# A helical minibinder on a single-stranded DNA-binding protein

The surface this binder covers has a helix and a few neighbouring strands on one side and a cluster of loops on the other. It mixes exposed leucines with charged side chains and backbone groups available for hydrogen bonding. The target is a single-stranded DNA-binding protein of the BPT7 domain family, and the binder is an 84-residue, two-helix miniprotein.

Target sequence: MRNKIFTTPKGVAWYPHLRTPETFEGSEIGYTIKVMFDTETALKFQQHLEAELEKAKAAFPGKNFKNPFLGASEDNDGNLMFKFKANTSFKTKAGDIIHRTIPIYDSTGKPLDEKADIGTGSVVRVAYSIFPYYKSAQTNGLSLRLEAVQVIEYKAPYSKDAESYGFGTEEGGYVADEDNNSDLFPPDEVAADEGADF

Starting binder: SRMEELKALKAKLQGTLAQTKADFRETVRELKEAQASGAEGAAERVKELKGIRERLMGGIKVLKKMIRLVNELMAKQAAKEAAQ

A model of the two together, with the target as the first chain:
Amino acid sequence: MRNKIFTTPKGVAWYPHLRTPETFEGSEIGYTIKVMFDTETALKFQQHLEAELEKAKAAFPGKNFKNPFLGASEDNDGNLMFKFKANTSFKTKAGDIIHRTIPIYDSTGKPLDEKADIGTGSVVRVAYSIFPYYKSAQTNGLSLRLEAVQVIEYKAPYSKDAESYGFGTEEGGYVADEDNNSDLFPPDEVAADEGADF
Amino acid sequence: SRMEELKALKAKLQGTLAQTKADFRETVRELKEAQASGAEGAAERVKELKGIRERLMGGIKVLKKMIRLVNELMAKQAAKEAAQ
């Protein structure tokens, strides 16, 4: 069955992990992005997700969805955010492993280079799929699979811009790998479903 | 009306919040019982209940935030109506 693709309203991206996957305690979570909306948009988006959950319940007869998780959380500063996630790879029915790349498009819909990235503060729209899950009455809701990102207003990713500090290039010097810091839970318990759709 | 829609949304959120708080209290009770148990599998049950407790706490925070947002919109709407 093909998954319906939805697109968010415009919102502000927080801690996008579109190229280097997010990790938590050494475990890979996947490609992720959190989006913050203005007040009215956030409430409408939540209502949209609630309506989609109600539609999805038809596939779970007799299941009691208590306290469903719909992707929303509050950060330490009290900001309401919605999280979208995709595994970095998936397995085909033939057993092949396909590595996923998250497409990024500009405001006109033109695709950006595969290595292009964006940073926190970018204004975006996110294309996503909705996957209902029910593990138990207290562990259920919607998983929002990240499909693509459109950048409306660009902010550069966090970077060590030596030119901004006046540093030049030194030949033969140390070159460090980038590390991601993650405090998120493993995704398998939150995003678990019956298929290999992530 | 716009104000009636906001009031209905607020009432729905308040009802959900009350239910989520009740579920949180029940989870805390179950967690205390599991922690006091020496039965086989108690450690796994404790881990599961701690996860549920964390999910419910997060849900309560989100619901409270949404209610605050609705209150802000209701205040804005009331001011708009008073100025007409």

Each step makes substitutions in the template, the best design so far, and is compared with it. All structures and binding outcomes here are computational estimates, and none has been measured.

## The ends of the binder

Step 1, R2->Y, leaves predicted binding about the same. Near the start of helix 1, the arginine's salt bridge to target E40 becomes a tyrosine hydrogen bond, suggesting that a neutral donor can serve here too. The template keeps R2.

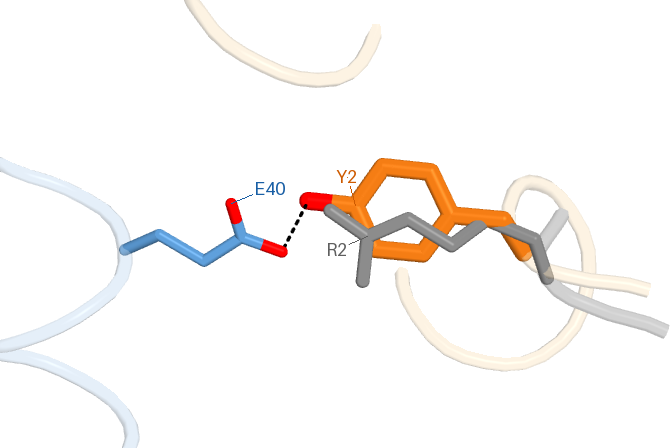
R2->Y beside target E40, with the old side chain gray, the new one orange and target residues blue. Dashes in these pictures mark polar contacts in a single prediction; the text counts only contacts that most of the models share.

With K80->I in step 2, the design ranks worse. Neither side chain holds a steady contact with the target from this end of helix 2, so the contacts do not explain the drop.

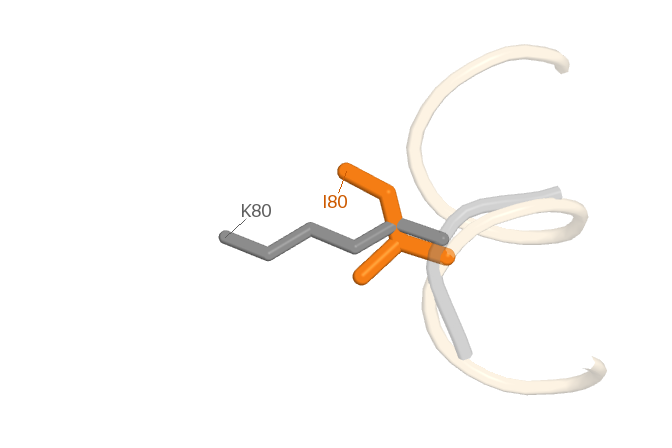
K80->I, with the old binder overlaid on the new pose and no target residue near enough to draw.

## Across the helix, strands and loops

Step 3 combines D23->N/M66->S/L73->W and is predicted to bind far worse. In the template, D23 pairs with target K66 and hydrogen-bonds to N67, M66 rests on target L43, Q46 and L80, and L73 lies against target T39 and E40. The variant has no reliable placement. Lost charge, reduced nonpolar packing and added bulk are all possible causes.

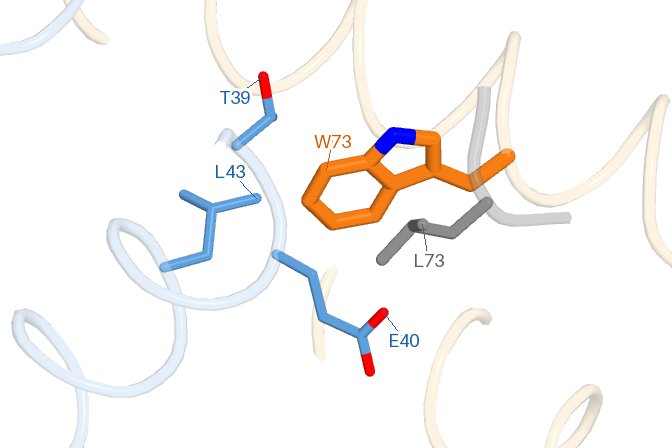
L73->W near target T39, E40 and L43.

For E54->K/R68->E/V70->I in step 4, predicted affinity is much lower. Reversing the charge at binder position 68 removes a salt bridge with target E74, a plausible cost, though it is not tested alone. The new K54 only grazes target D183, and I70 sits on target L43 as the valine did.

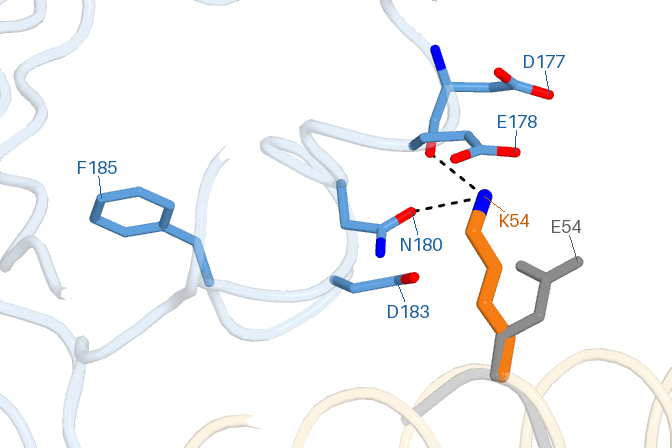
E54->K near target D177, E178, N180, D183 and F185.

The modelled interface deteriorates sharply in step 5, L9->V/E54->Q/K65->F, with no dependable pose. Binder L9 and E54 had little or no contact, whereas K65 lay along target L80 and hydrogen-bonded to the G78 backbone. Phenylalanine cannot supply that bond, which may be part of the problem.

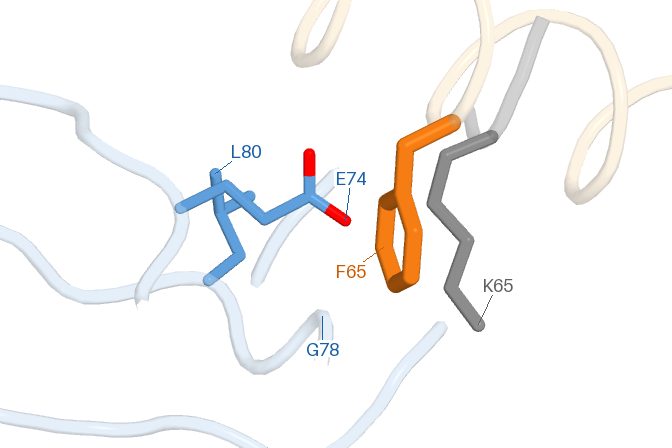
K65->F beside target E74, G78 and L80.

Step 6, R55->I/K61->R/L69->R, also ranks far worse, and its placement is uncertain. The template's R55 bonds to the backbone of target Q138 and N140, K61 just brushes target E74, and L69 covers target T39 and L43. Isoleucine gives up the loop bonds while R69 brings charge to a largely nonpolar spot, and either could hurt.

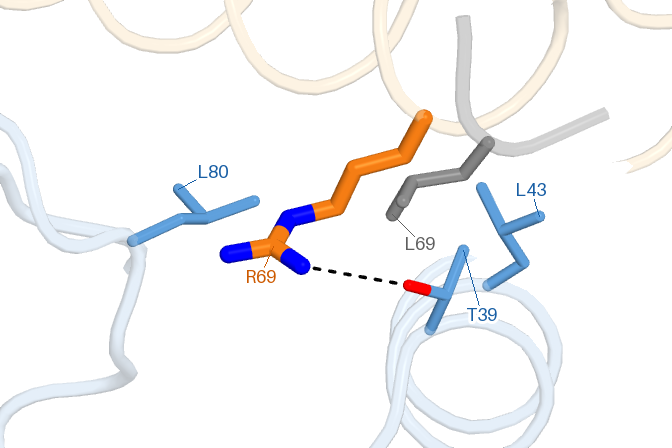
L69->R near target T39, L43 and L80.

G58->N, step 7, is predicted to bind better. Glycine made no lasting contact from the middle of helix 2, but asparagine reaches the target strand, hydrogen-bonding to the A72 backbone and resting against S73. Binder D23 also gains a bond to target Q138. A short amide seems well suited to bridging this gap, and the design becomes the template.

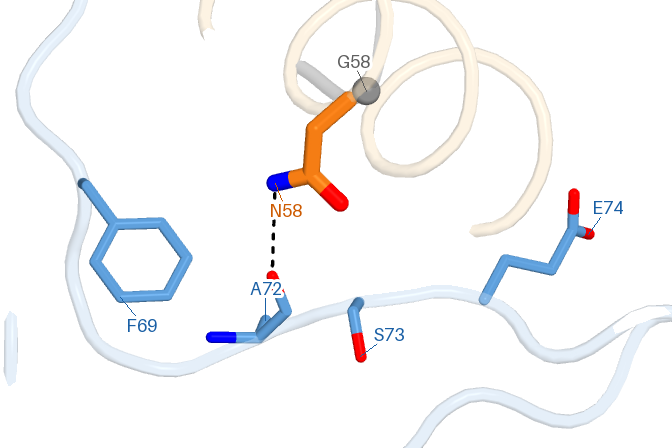
G58->N among target F69, A72, S73 and E74.

In step 8, R55->Y/K65->T/L73->Y makes predicted binding weaker. Y55 trades arginine's bond to target Y133 for backbone bonds to N67 and F69 and more loop packing. T65 bonds to target E74 instead of G78, and Y73 adds a bond to target E40 and contact with L43. The binder shifts, however, losing its N58 bond to target A72, its D23 bond to Q138 and its R2 salt bridge. The local gains apparently do not repay those losses.

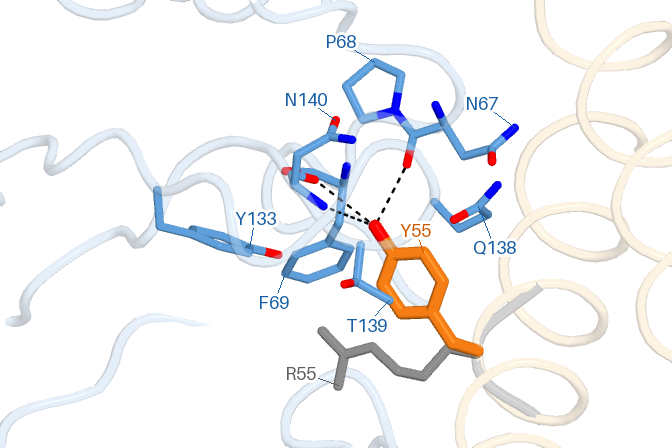
R55->Y near target N67, F69, Y133, Q138, T139 and N140, with the old binder overlaid on the new pose.

## Along helix 1

Step 9, L13->Y, ranks about level with the template. Where leucine had no stable contact, tyrosine leans on target E50 and hydrogen-bonds to it. That glutamate already pairs with binder K12 in the starting design, so another partner may add little. The substitution is not kept at this step.

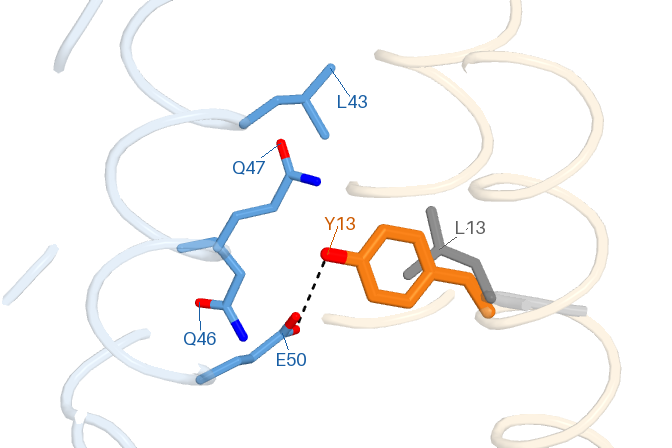
L13->Y near target L43, Q46, Q47 and E50.

Predicted affinity is essentially unchanged by E4->D in step 10. The side chain shortens but keeps its charge, and neither version engages the target. The template retains E4.

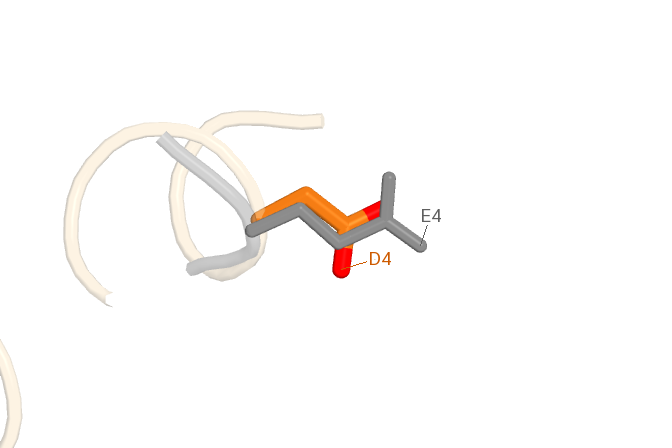
E4->D, with no target residue close enough to show.

## The contact face of helix 2

R55->Y/N58->S/L73->F, step 11, is predicted to bind worse. Y55 again settles into the target loops and the binder again shifts. The shorter S58 loses asparagine's hold on target A72 and S73. F73 reaches target L43, but binder M66 leaves that leucine and V62 leaves target L80. Both shifted designs carry Y55 and an aromatic residue at 73, so either might drive the movement.

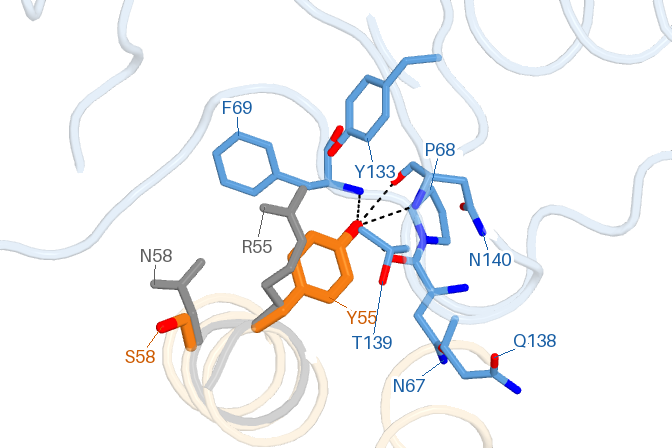
R55->Y and N58->S with target N67, F69, Y133, Q138, T139 and N140, and the old binder overlaid on the new pose.

Step 12 brings K61->Q/V62->D/R68->Q, and predicted binding is far weaker, with no trustworthy pose. Binder V62 had nestled against target A72, S73 and L80, where an aspartate would probably be costly to bury. The substitutions also remove positive charges near target E74, including its salt-bridge partner R68.

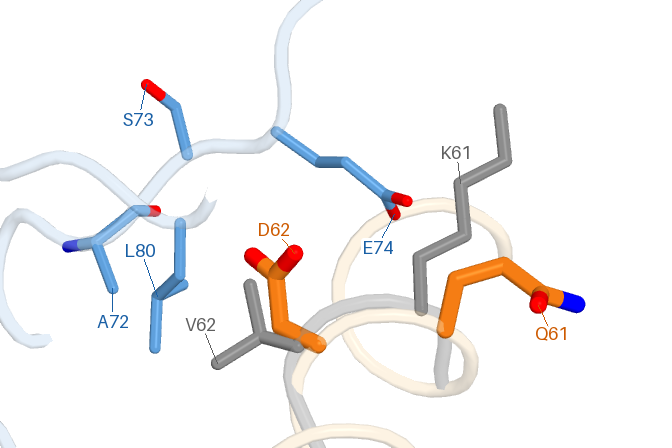
V62->D and K61->Q beside target A72, S73, E74 and L80.

With N58->P/K65->R/L73->I in step 13, the design ranks far worse and cannot be placed with confidence. Proline cannot make the side-chain bond to target A72 and may distort helix 2. The other substitutions keep their chemical character but change shape at target G78 and at T39 and E40, so they may contribute too.

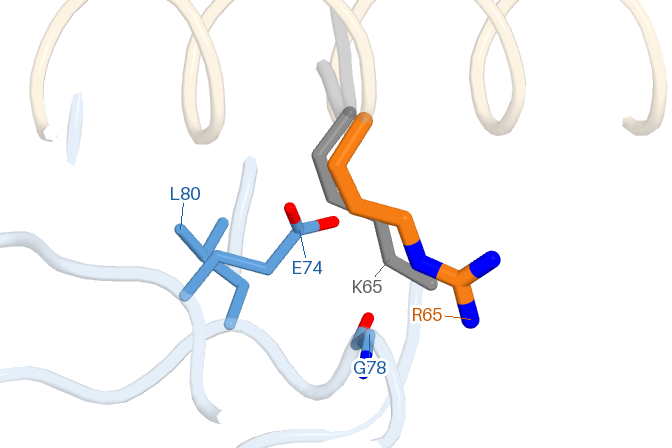
K65->R near target E74, G78 and L80, with the variant overlaid on the earlier design's pose.

In step 14, L13->Y/M66->L/L69->M improves the modelled interface. The long, flexible M69 keeps leucine's contacts with target T39 and L43 and extends to A42 and L80. L66 stays on target Q46 but lets go of L43, and Y13 again bonds to target E50. Elsewhere, binder L9, K65 and E72 gain packing on target Q47, L80 and T39 respectively, while R55 loses its bond to the target's N140 backbone.

Since L13->Y alone made little difference, the repacking at 66 and 69 is a likely contributor, though neither substitution is isolated. All three enter the template.

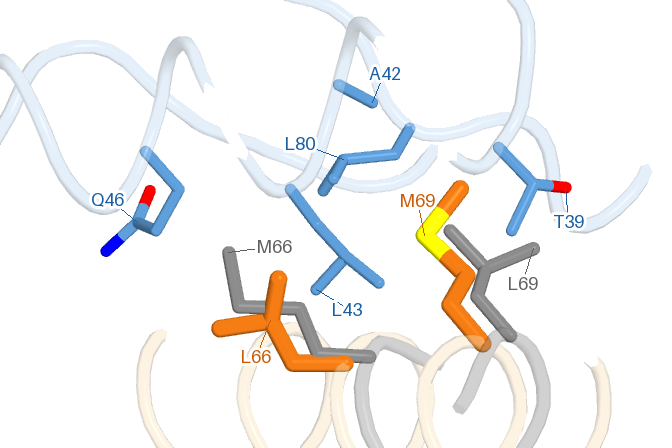
L69->M and M66->L against target T39, A42, L43, Q46 and L80.

## Around the rim

Step 15, K61->Y, has about the same predicted affinity. Lysine and tyrosine both merely skim target E74, so the charge at this binder position seems dispensable. Binder R55 regains its bond to target N140 without an evident benefit, and the template stays.

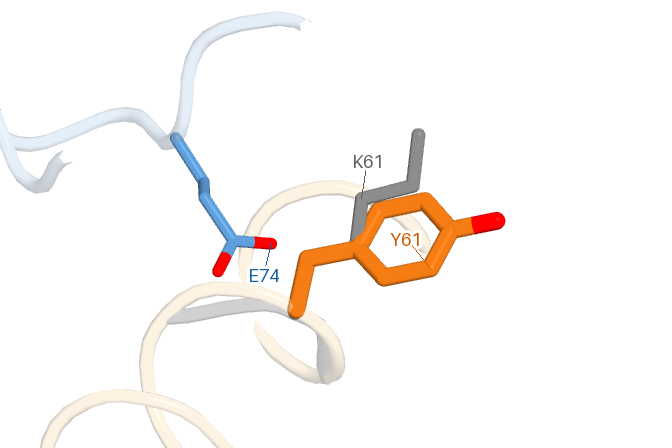
K61->Y beside target E74.

L9->G/Q19->V/I52->V in step 16 also leaves the ranking about where it was. G9 gives up packing on target Q47, V19 loses a faint contact with target K66, and V52 still meets target Q138. Binder M69 slips off target A42 as well. These contacts appear to matter little, and the substitutions are not carried forward.

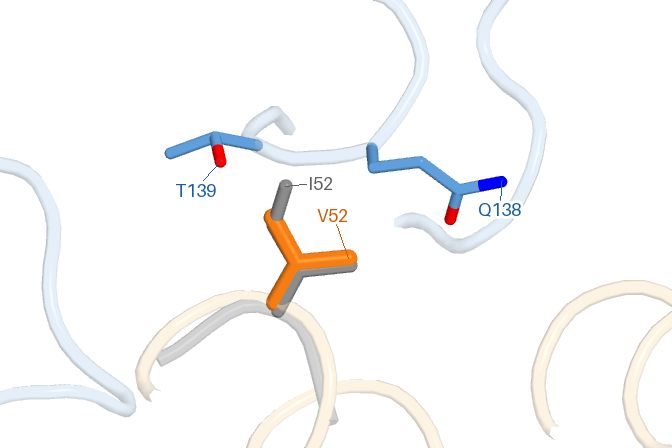
I52->V near target Q138 and T139.

For step 17, E54->Q/K61->P/L73->Y, predicted binding is weaker. Q54 loses a light touch on target D183 and L184, while P61 still grazes target E74. Y73 gains a bond to target E40 but leaves T39, as does binder E72. Binder N58 also loses its contacts with target A72 and S73, perhaps because the nearby proline disturbs the helix.

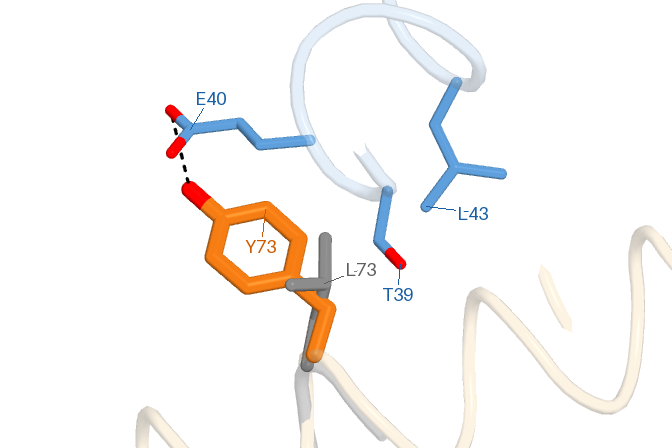
L73->Y near target T39, E40 and L43.

## What this target wants

The best design comes from step 14 and carries L13->Y/G58->N/M66->L/L69->M. It ranks better than the start, and its interface is predicted with confidence.

Final binder: SRMEELKALKAKYQGTLAQTKADFRETVRELKEAQASGAEGAAERVKELKGIRERLMNGIKVLKKLIRMVNELMAKQAAKEAAQ

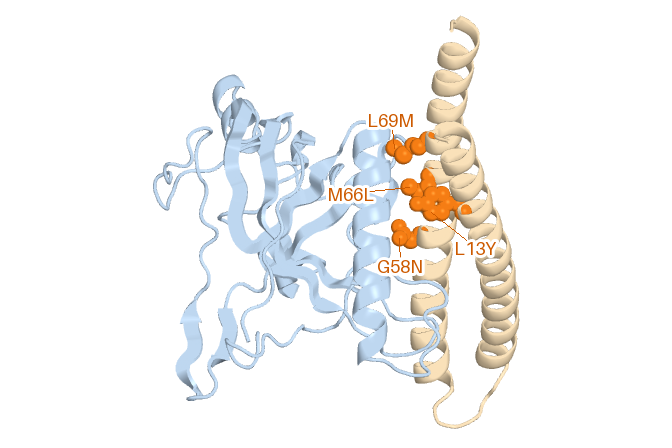
The final complex, with the target pale blue, the binder pale orange and side chains that differ from the start as orange spheres.

The predictions favor a nonpolar, aliphatic face on helix 2. Binder V62, L66, M69, V70 and L73 together cover the target helix around L43 and the strands around L80, with methionine at 69 spanning both. Beside this face, they favor a short hydrogen-bonding side chain at 58, where asparagine reaches the target's A72 backbone and gives the only improvement traced to a single substitution.

Polar contacts surround that core. Binder R55 bonds into the target loops, K65 reaches the backbone of target G78, and R68 pairs with target E74. On helix 1, K12 and D23 complement target E50 and K66, while position 2 can offer target E40 either arginine or tyrosine. Binder positions 4, 9, 13, 19, 52 and 61 tolerate at least some change.

The predictions argue against charged or small polar residues in the nonpolar face, proline within helix 2, aromatic residues at 73, and replacing R55, K65 or R68. Those warnings come from combined substitutions, so individual blame is uncertain. Overall, the modelled interface does best when new contacts leave the binder's position and its strand hydrogen bond intact.